Target, a DUF2383 domain-containing protein from Arenibacter: METDRGIWITRLDDLLCEVISSKEAYSKLSLTEDIPLKRQFFKEQAEQRLDFEQILSDEIIAVKEGGVFKRKKEGACIFDNVAEKVNSTGLTSIEVDRLILQREQDLIRKYQEVLNYENIPDATNAILQSQAEDINDIAQKLILELNLEENNF

Starting design, a 77-residue minibinder: NLRKELKKQKKEILPYIAQKALSYEEYLKKRKKEFREKGISDEEINRFVNYEKRRLRRAIKWAREEYQELKEILKKV

Predicted structure:
Amino acid sequence: METDRGIWITRLDDLLCEVISSKEAYSKLSLTEDIPLKRQFFKEQAEQRLDFEQILSDEIIAVKEGGVFKRKKEGACIFDNVAEKVNSTGLTSIEVDRLILQREQDLIRKYQEVLNYENIPDATNAILQSQAEDINDIAQKLILELNLEENNF
Amino acid sequence: NLRKELKKQKKEILPYIAQKALSYEEYLKKRKKEFREKGISDEEINRFVNYEKRRLRRAIKWAREEYQELKEILKKV
């Protein structure tokens, strides 16, 4: 019935890998974007994901009681190759926004999967919820911008 | 019309960030009360509060950076 002890810790490791992947994607995008407001947006997301990474690392170390933290490098994180896809030619600004929106929505679902575990300490749960809210705020901004583009053309 | 869009973004960004900053203090008070009522330790409560303060500081930093980008764009228009 309740032998999930340790599984949510593994899911935190998975979340950390996803956050690192998104940090790297946004960092690369910020270096190649020529439009000042889009470059600032990418820079802000890279900074946010670095902060998420630091917080998740601290939570994982705390729950492992100071043990050696080992991250498994998986193959296909949600944001893997996003920057390469955007920087290879052919994507319009709208197509980039749609791609990023889809990947952020996928990341929100990953957070919600972890938040569904009952054994997460309350502070950890609240921190993860705040991170998911931050990601959702980005998704809502992208939805608004995409709706404006669709309504004009 | 790029000029109109830049002015619109300036008007929307500053009120949004200001409203979010004002609501954070009430949010923190409510969350701390909820945690204390559940018997959550002061150590856990402080971890959460410190994280939320980092969120607020980051949001304020970004609001200032976005405003400066808009100012530079408007000077060129």

The site is mostly helical and draws on two stretches of the target, Pro36 to Ala62 and Pro121 to Asp134. It mixes acidic side chains (Glu44, Glu47, Asp51, Glu59, Asp122, Asp134) with nonpolar ones (Leu37, Ile55, Ala126, Ile127), and the binder meets it mainly through its second helix. Every structure and change in binding described here is predicted rather than measured. Substitutions are always in the binder, and target residues are marked as such. Each variant is made from, and compared with, the best design so far.

Problem: How do Arg47Thr, Arg55Ser and Glu65Tyr fare together?

Solution: The variant ranks far lower, with no reliable placement on the target. In the starting helix, Arg47 forms a salt bridge with target Glu59, Arg55 pairs with target Glu133 and Asp134, and Glu65 hydrogen-bonds to target Gln40. Removing positive charges from an acidic site is a plausible cause, though no substitution is isolated.

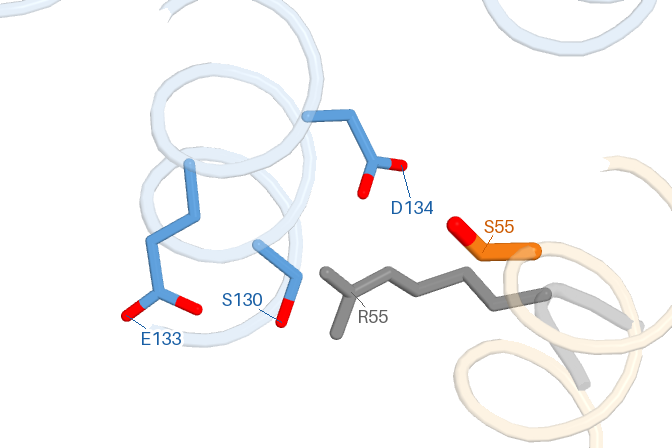
Arg55Ser, overlaid on the earlier pose, near target Ser130, Glu133 and Asp134, with the old side chain gray, the new one orange and target residues blue. These views use one predicted model apiece and draw its polar contacts as dashes; only those that persist from model to model count as bonds in the text.

Problem: What follows from Tyr16Ala, Arg55Ser, Arg58Leu and Glu69Gln?

Solution: The predicted loss is large, and the binding position becomes uncertain. First-helix Tyr16 has no steady target contact, while Glu69 rests against target Gln40. The arginines are likelier suspects, since Arg58 pairs with target Asp51 and both pair with target Asp134. Neither serine nor leucine can supply that charge.

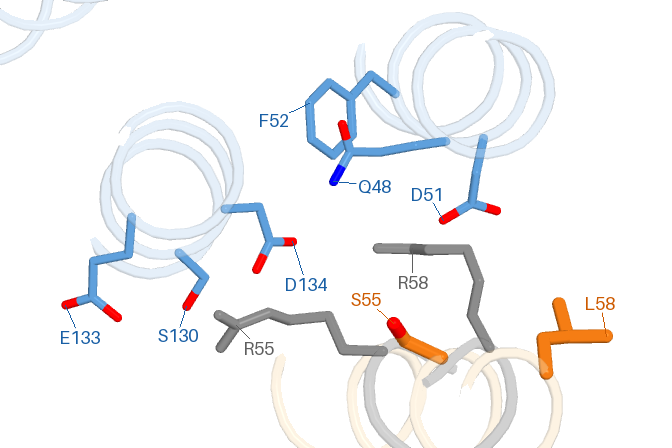
Arg58Leu and Arg55Ser, overlaid on the earlier pose, near target Asp51, Glu133 and Asp134.

Problem: What do Arg31Asn, Tyr51His and Arg55Gln do?

Solution: The variant is far less likely to bind, by the model, which finds no convincing arrangement. First-helix Arg31 only grazes target Ala126, but Tyr51 lies against target Ile55, Ile127, Ser130 and Gln131. A smaller, more polar histidine may cover that patch poorly, and glutamine again removes the charge at 55.

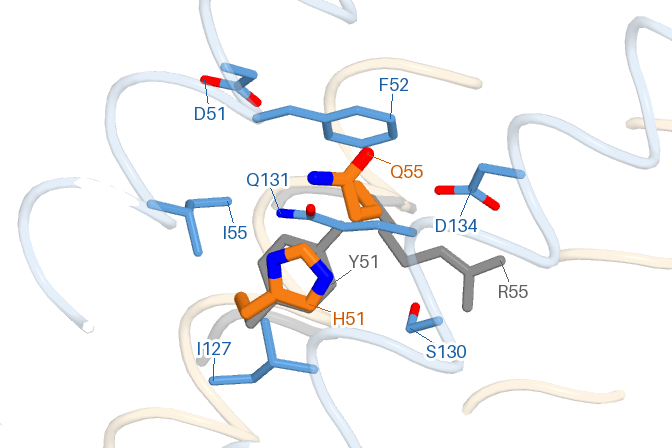
Tyr51His and Arg55Gln near target Ile55, Ile127, Ser130 and Asp134.

Problem: What is the effect of Glu66Pro?

Solution: It underperforms badly in silico, leaving the complex ill-defined. Glu66 lies against target Glu44, so removing its charge might seem helpful. However, proline lacks the backbone hydrogen a helix needs and probably distorts the binding helix.

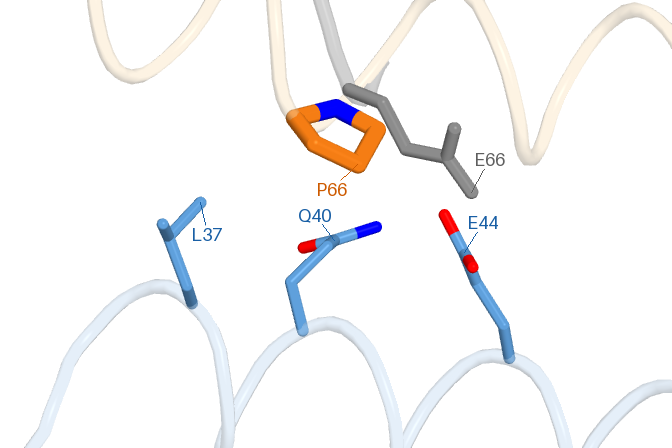
Glu66Pro near target Leu37, Gln40 and Glu44.

Problem: How does Glu44Leu compare?

Solution: It is predicted to be strongly deleterious, and no dependable pose emerges. Binder Glu44, early in the second helix, packs against target Ala123. Leucine could seemingly do the same, so this contact does not explain the result.

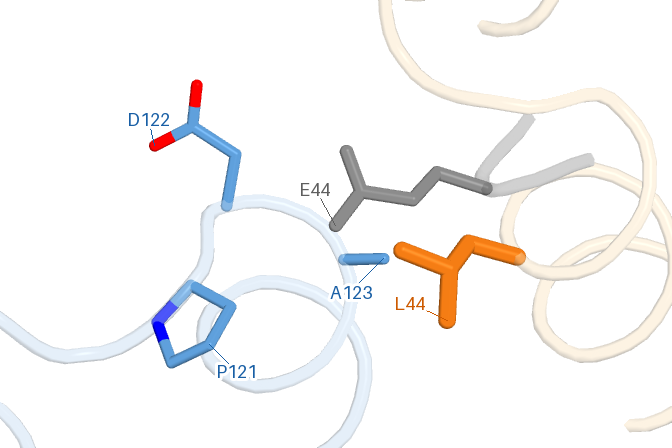
Glu44Leu beside target Pro121, Asp122 and Ala123.

Problem: What about Glu44Tyr?

Solution: This also ranks far lower, without a settled position against target Ala123. With both an aliphatic and an aromatic replacement faring poorly, glutamate's charge or hydrogen bonding may matter here. The starting design remains the best design so far.

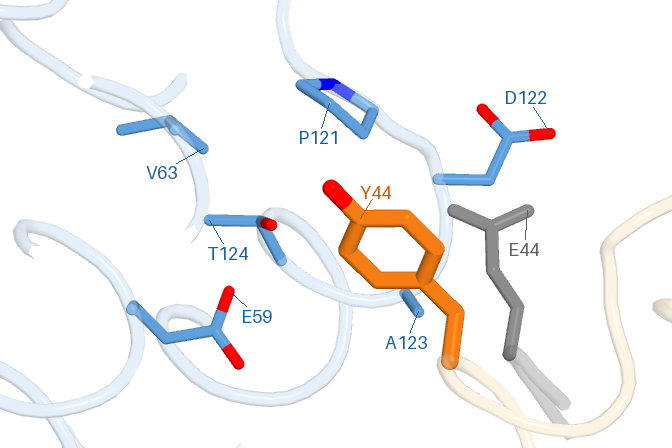
Glu44Tyr near target Asp122, Ala123 and Thr124.

Problem: What does Ile40Thr do?

Solution: It brings a predicted gain and is carried forward. In the loop between the binder's helices, Ile40 merely rests against target Asp122, whereas threonine hydrogen-bonds to it. A hydroxyl probably suits that carboxylate better than a hydrocarbon does. Binder Glu44 also gains a hydrogen bond to the backbone of target Asp122, despite approaching its like charge.

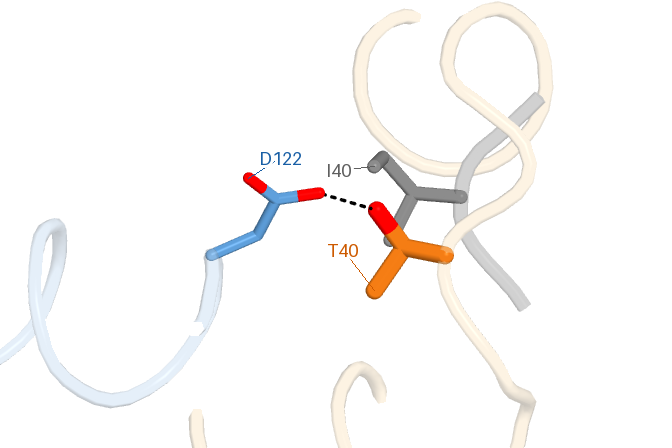
Ile40Thr beside target Asp122.

Problem: How does Glu66Arg fare?

Solution: It is predicted to be neutral and is not kept. Arginine replaces a like-charge encounter with target Glu44 by a salt bridge. That looks favorable, so the contacts leave the lack of benefit unexplained.

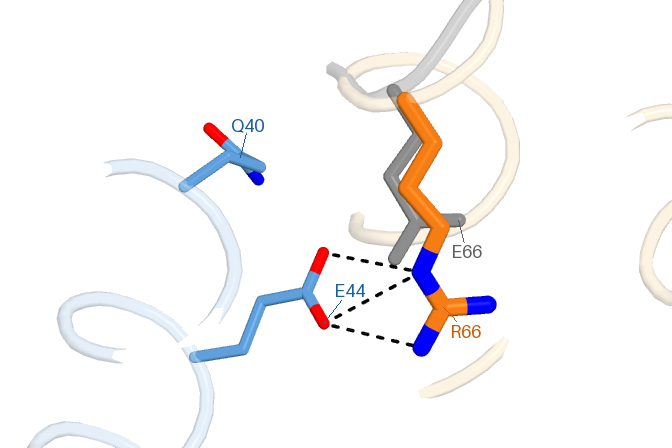
Glu66Arg near target Gln40 and Glu44.

Problem: What is the result of Trp62Gln?

Solution: The variant ranks about level and is set aside. Tryptophan packs against target Glu44 and Gln48 and hydrogen-bonds to target Glu47. Glutamine gives up the Gln48 contact, keeps the others and adds a hydrogen bond to the target Glu44 backbone, perhaps an even trade.

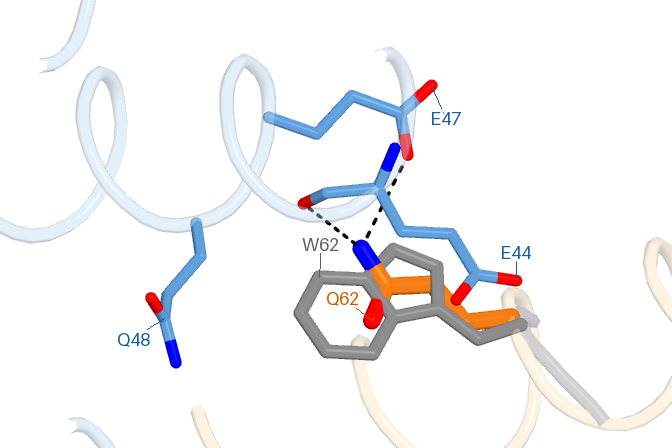
Trp62Gln near target Glu44, Glu47 and Gln48.

Problem: What happens with Arg55Lys?

Solution: It underperforms in silico and is dropped. Lysine keeps the salt bridge to target Asp134 and hydrogen-bonds to target Ser130, where arginine packs. Farther away, binder Glu44 loses its bond to the target Asp122 backbone. That may contribute, but the local contacts show no clear cause.

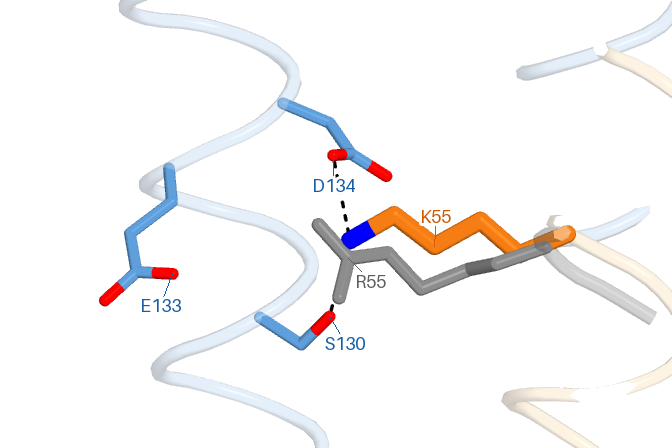
Arg55Lys near target Ser130, Glu133 and Asp134.

Problem: How do Asn50Tyr, Ala59Glu, Trp62Gln and Glu66Arg perform together?

Solution: The variant outperforms in silico and becomes the best design so far. Gln62 and Arg66 engage target Glu44 much as they do singly, when each is neutral. Position 50 still has no steady partner, and the new Glu59 sits near the like charge of target Asp134. Binder Tyr51 trades contacts with target Ser130 and Gln131 for target Asp58 and a hydrogen bond to target Glu59. The benefit cannot be assigned to any one substitution.

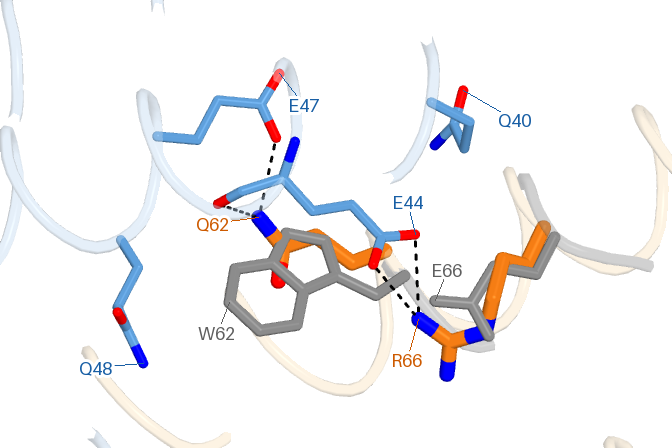
Trp62Gln and Glu66Arg near target Glu44, Glu47 and Gln48.

Problem: What does Glu5Trp do?

Solution: The predicted change is negligible, and it is not retained. This first-helix position goes from no steady contact to brushing target Leu37, probably too little for the large ring to matter.

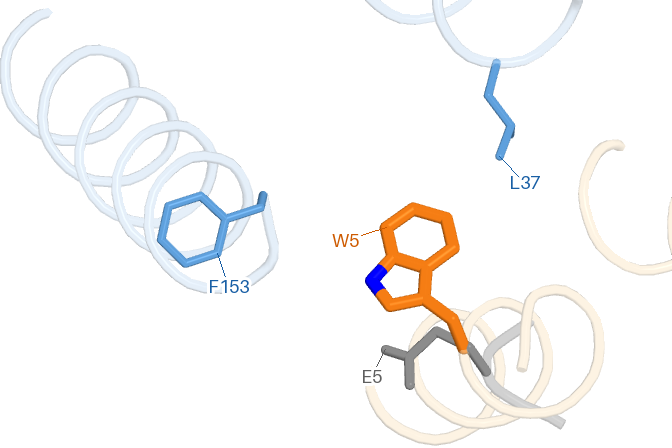
Glu5Trp near target Leu37 and Phe153.

Problem: How does Arg47Ile compare?

Solution: The predicted loss is severe, with no trustworthy pose. Arg47 forms a salt bridge with target Glu59 and lies against target Ala62. Isoleucine has neither the reach nor the charge, which suggests that the earlier Arg47Thr is also costly.

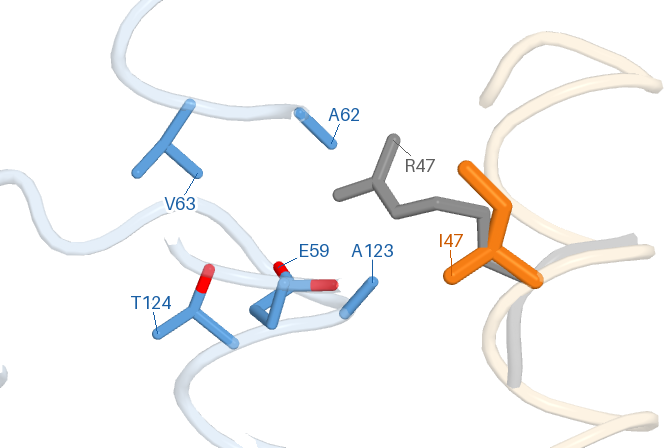
Arg47Ile, overlaid on the earlier pose, near target Glu59 and Ala62.

Problem: What follows from Leu6Trp, Tyr50His, Arg54Tyr and Arg55Tyr?

Solution: The variant ranks much lower. Position 6 loses its faint contact with target Leu37, and position 50 remains unengaged. Tyr54 packs against target Asp51, Gln54 and Ile55 but forfeits arginine's salt bridge to Asp51 and hydrogen bond to Gln54. Tyr55 only skims target Asp134, the former salt-bridge partner. Aromatic packing seems a poor exchange for these charge pairs.

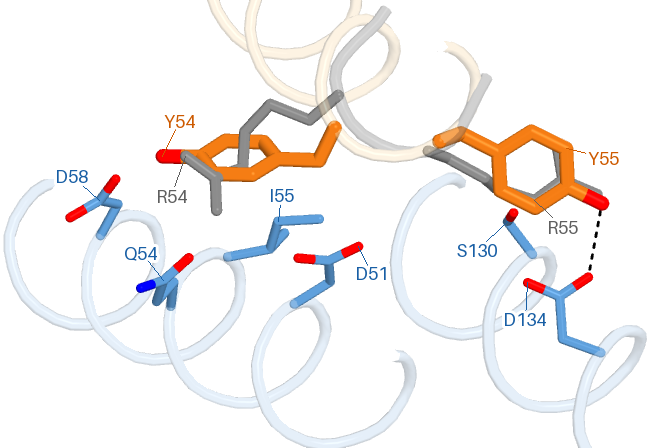
Arg54Tyr and Arg55Tyr near target Asp51, Gln54, Ile55 and Asp134.

Problem: What is the effect of Arg58Ser?

Solution: It is predicted to be deleterious. Arginine lies against target Gln48 and Asp51 and pairs with the latter's charge, whereas serine hardly reaches Asp51. Hydrogen bonds to target Glu47, Ala123 and Ser130 also disappear elsewhere, so Arg58 may help seat the whole helix.

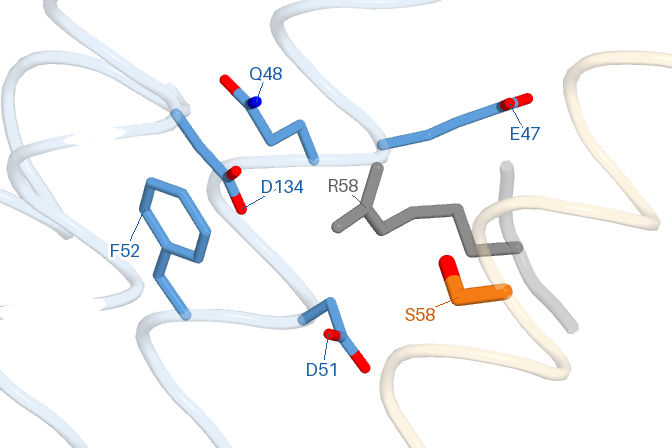
Arg58Ser near target Glu47, Gln48 and Asp51.

Problem: How do Gln9Asp, Arg54Leu, Glu59Asp and Glu69Asp fare?

Solution: The variant is less likely to bind, by the model, and is discarded. Asp9 loses a slight contact with target Leu37, Asp59 no longer approaches target Asp134, and Asp69 grazes target Gln40 instead of Pro36 and Leu37. Leu54 packs against target Asp51 and Ile55 without arginine's salt bridge or hydrogen bond. That is the likeliest cost, though it is not isolated.

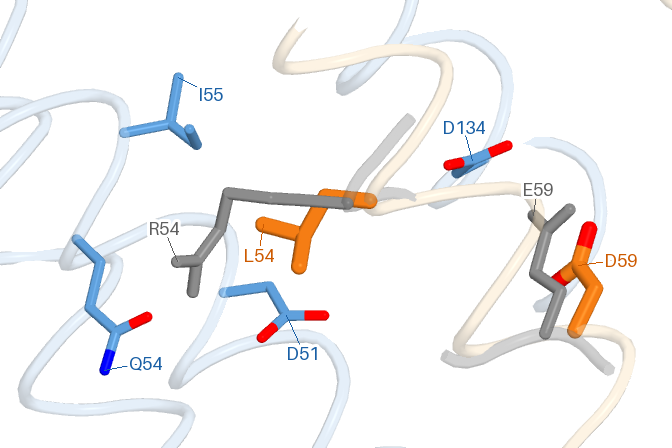
Arg54Leu and Glu59Asp near target Asp51, Gln54, Ile55 and Asp134.

Problem: What do Phe48Tyr, Arg55Lys and Glu69Val do together?

Solution: They are predicted to be beneficial, and all are carried forward. Tyr48 keeps phenylalanine's contact with target Ala126, and Lys55 keeps the salt bridge to target Asp134. Val69 packs against target Pro36, Leu37 and Gln40, a largely nonpolar patch that glutamate scarcely touches. Binder Tyr50 now reaches target Ile55, and Tyr51 moves its hydrogen bond from target Glu59 to Ser130. Valine is a plausible contributor, but the credit belongs to the set. Arg55Lys ranks lower alone in an earlier design, so it may be offset here or depend on its surroundings.

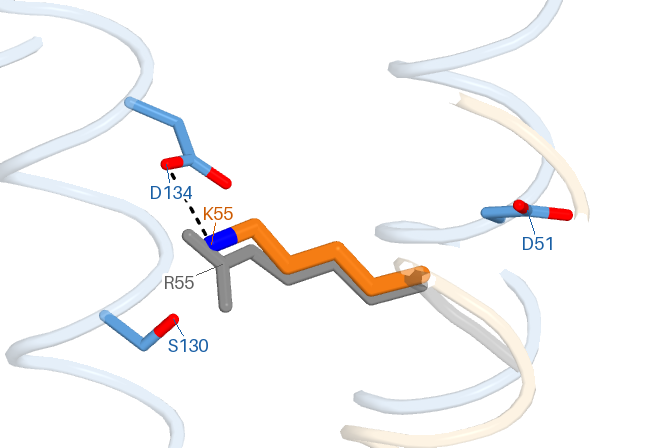
Arg55Lys near target Asp51, Ser130 and Asp134.

Problem: How does Gln68Glu compare?

Solution: It is predicted to be neutral and is left out. Neither side chain at this second-helix position holds a target contact, which probably explains the indifference.

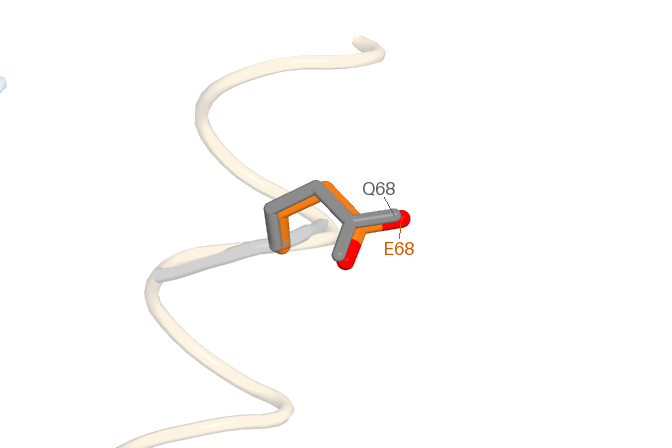
Gln68Glu, with no target residue close enough to be drawn.

Problem: What follows from Arg47Ile, Tyr51Ala and Glu65Thr?

Solution: The variant underperforms heavily in silico and cannot be placed with confidence. It removes Arg47's pairing with target Glu59, Tyr51's ring from target Ile55 and Ile127, and the carboxylate linking Glu65 to target Gln40 and Lys43. Arg47Ile alone gives a large predicted loss, so the cost of the other two is unknown.

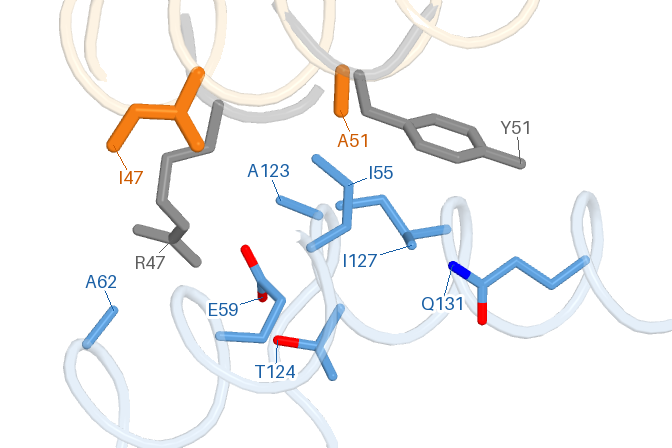
Tyr51Ala and Arg47Ile, overlaid on the earlier pose, near target Ile55, Glu59 and Ile127.

The best design overall carries Ile40Thr, Phe48Tyr, Asn50Tyr, Arg55Lys, Ala59Glu, Trp62Gln, Glu66Arg and Glu69Val. It ranks far higher than the start, and its interface is predicted with confidence.

Final design: NLRKELKKQKKEILPYIAQKALSYEEYLKKRKKEFREKGTSDEEINRYVYYEKRKLRREIKQARERYQVLKEILKKV

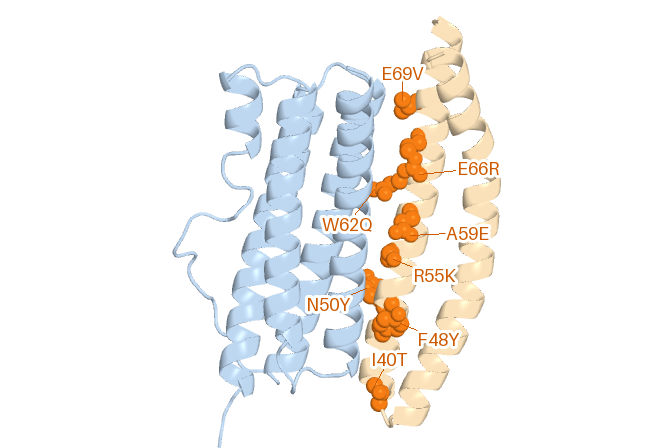
The final complex, with the target pale blue, the binder pale orange and side chains that differ from the start as orange spheres.

For this target, the predictions favor a helix presenting long, positive side chains to the acidic surface: Arg47 to target Glu59, Arg54 and Arg58 to target Asp51, and arginine or, depending on context, lysine at 55 to target Asp134. The evidence is most direct for Arg47 and Arg58. Near the loop, they favor a hydroxyl at 40 for target Asp122 and keeping glutamate at 44.

The favored design also sets Tyr51 over target Ile55 and Ile127, an aromatic at 48 against target Ala126, and nonpolar Val69, Leu70 and Ile73 around target Leu37, although none of these is tested singly. Position 62 accepts tryptophan or glutamine, position 66 accepts glutamate or arginine, and the substitutions at peripheral positions 5 and 68 make little difference. The predictions argue against proline within the binding helix, leucine or tyrosine at 44, and trading the central positive charges for uncharged side chains, even ones that add packing.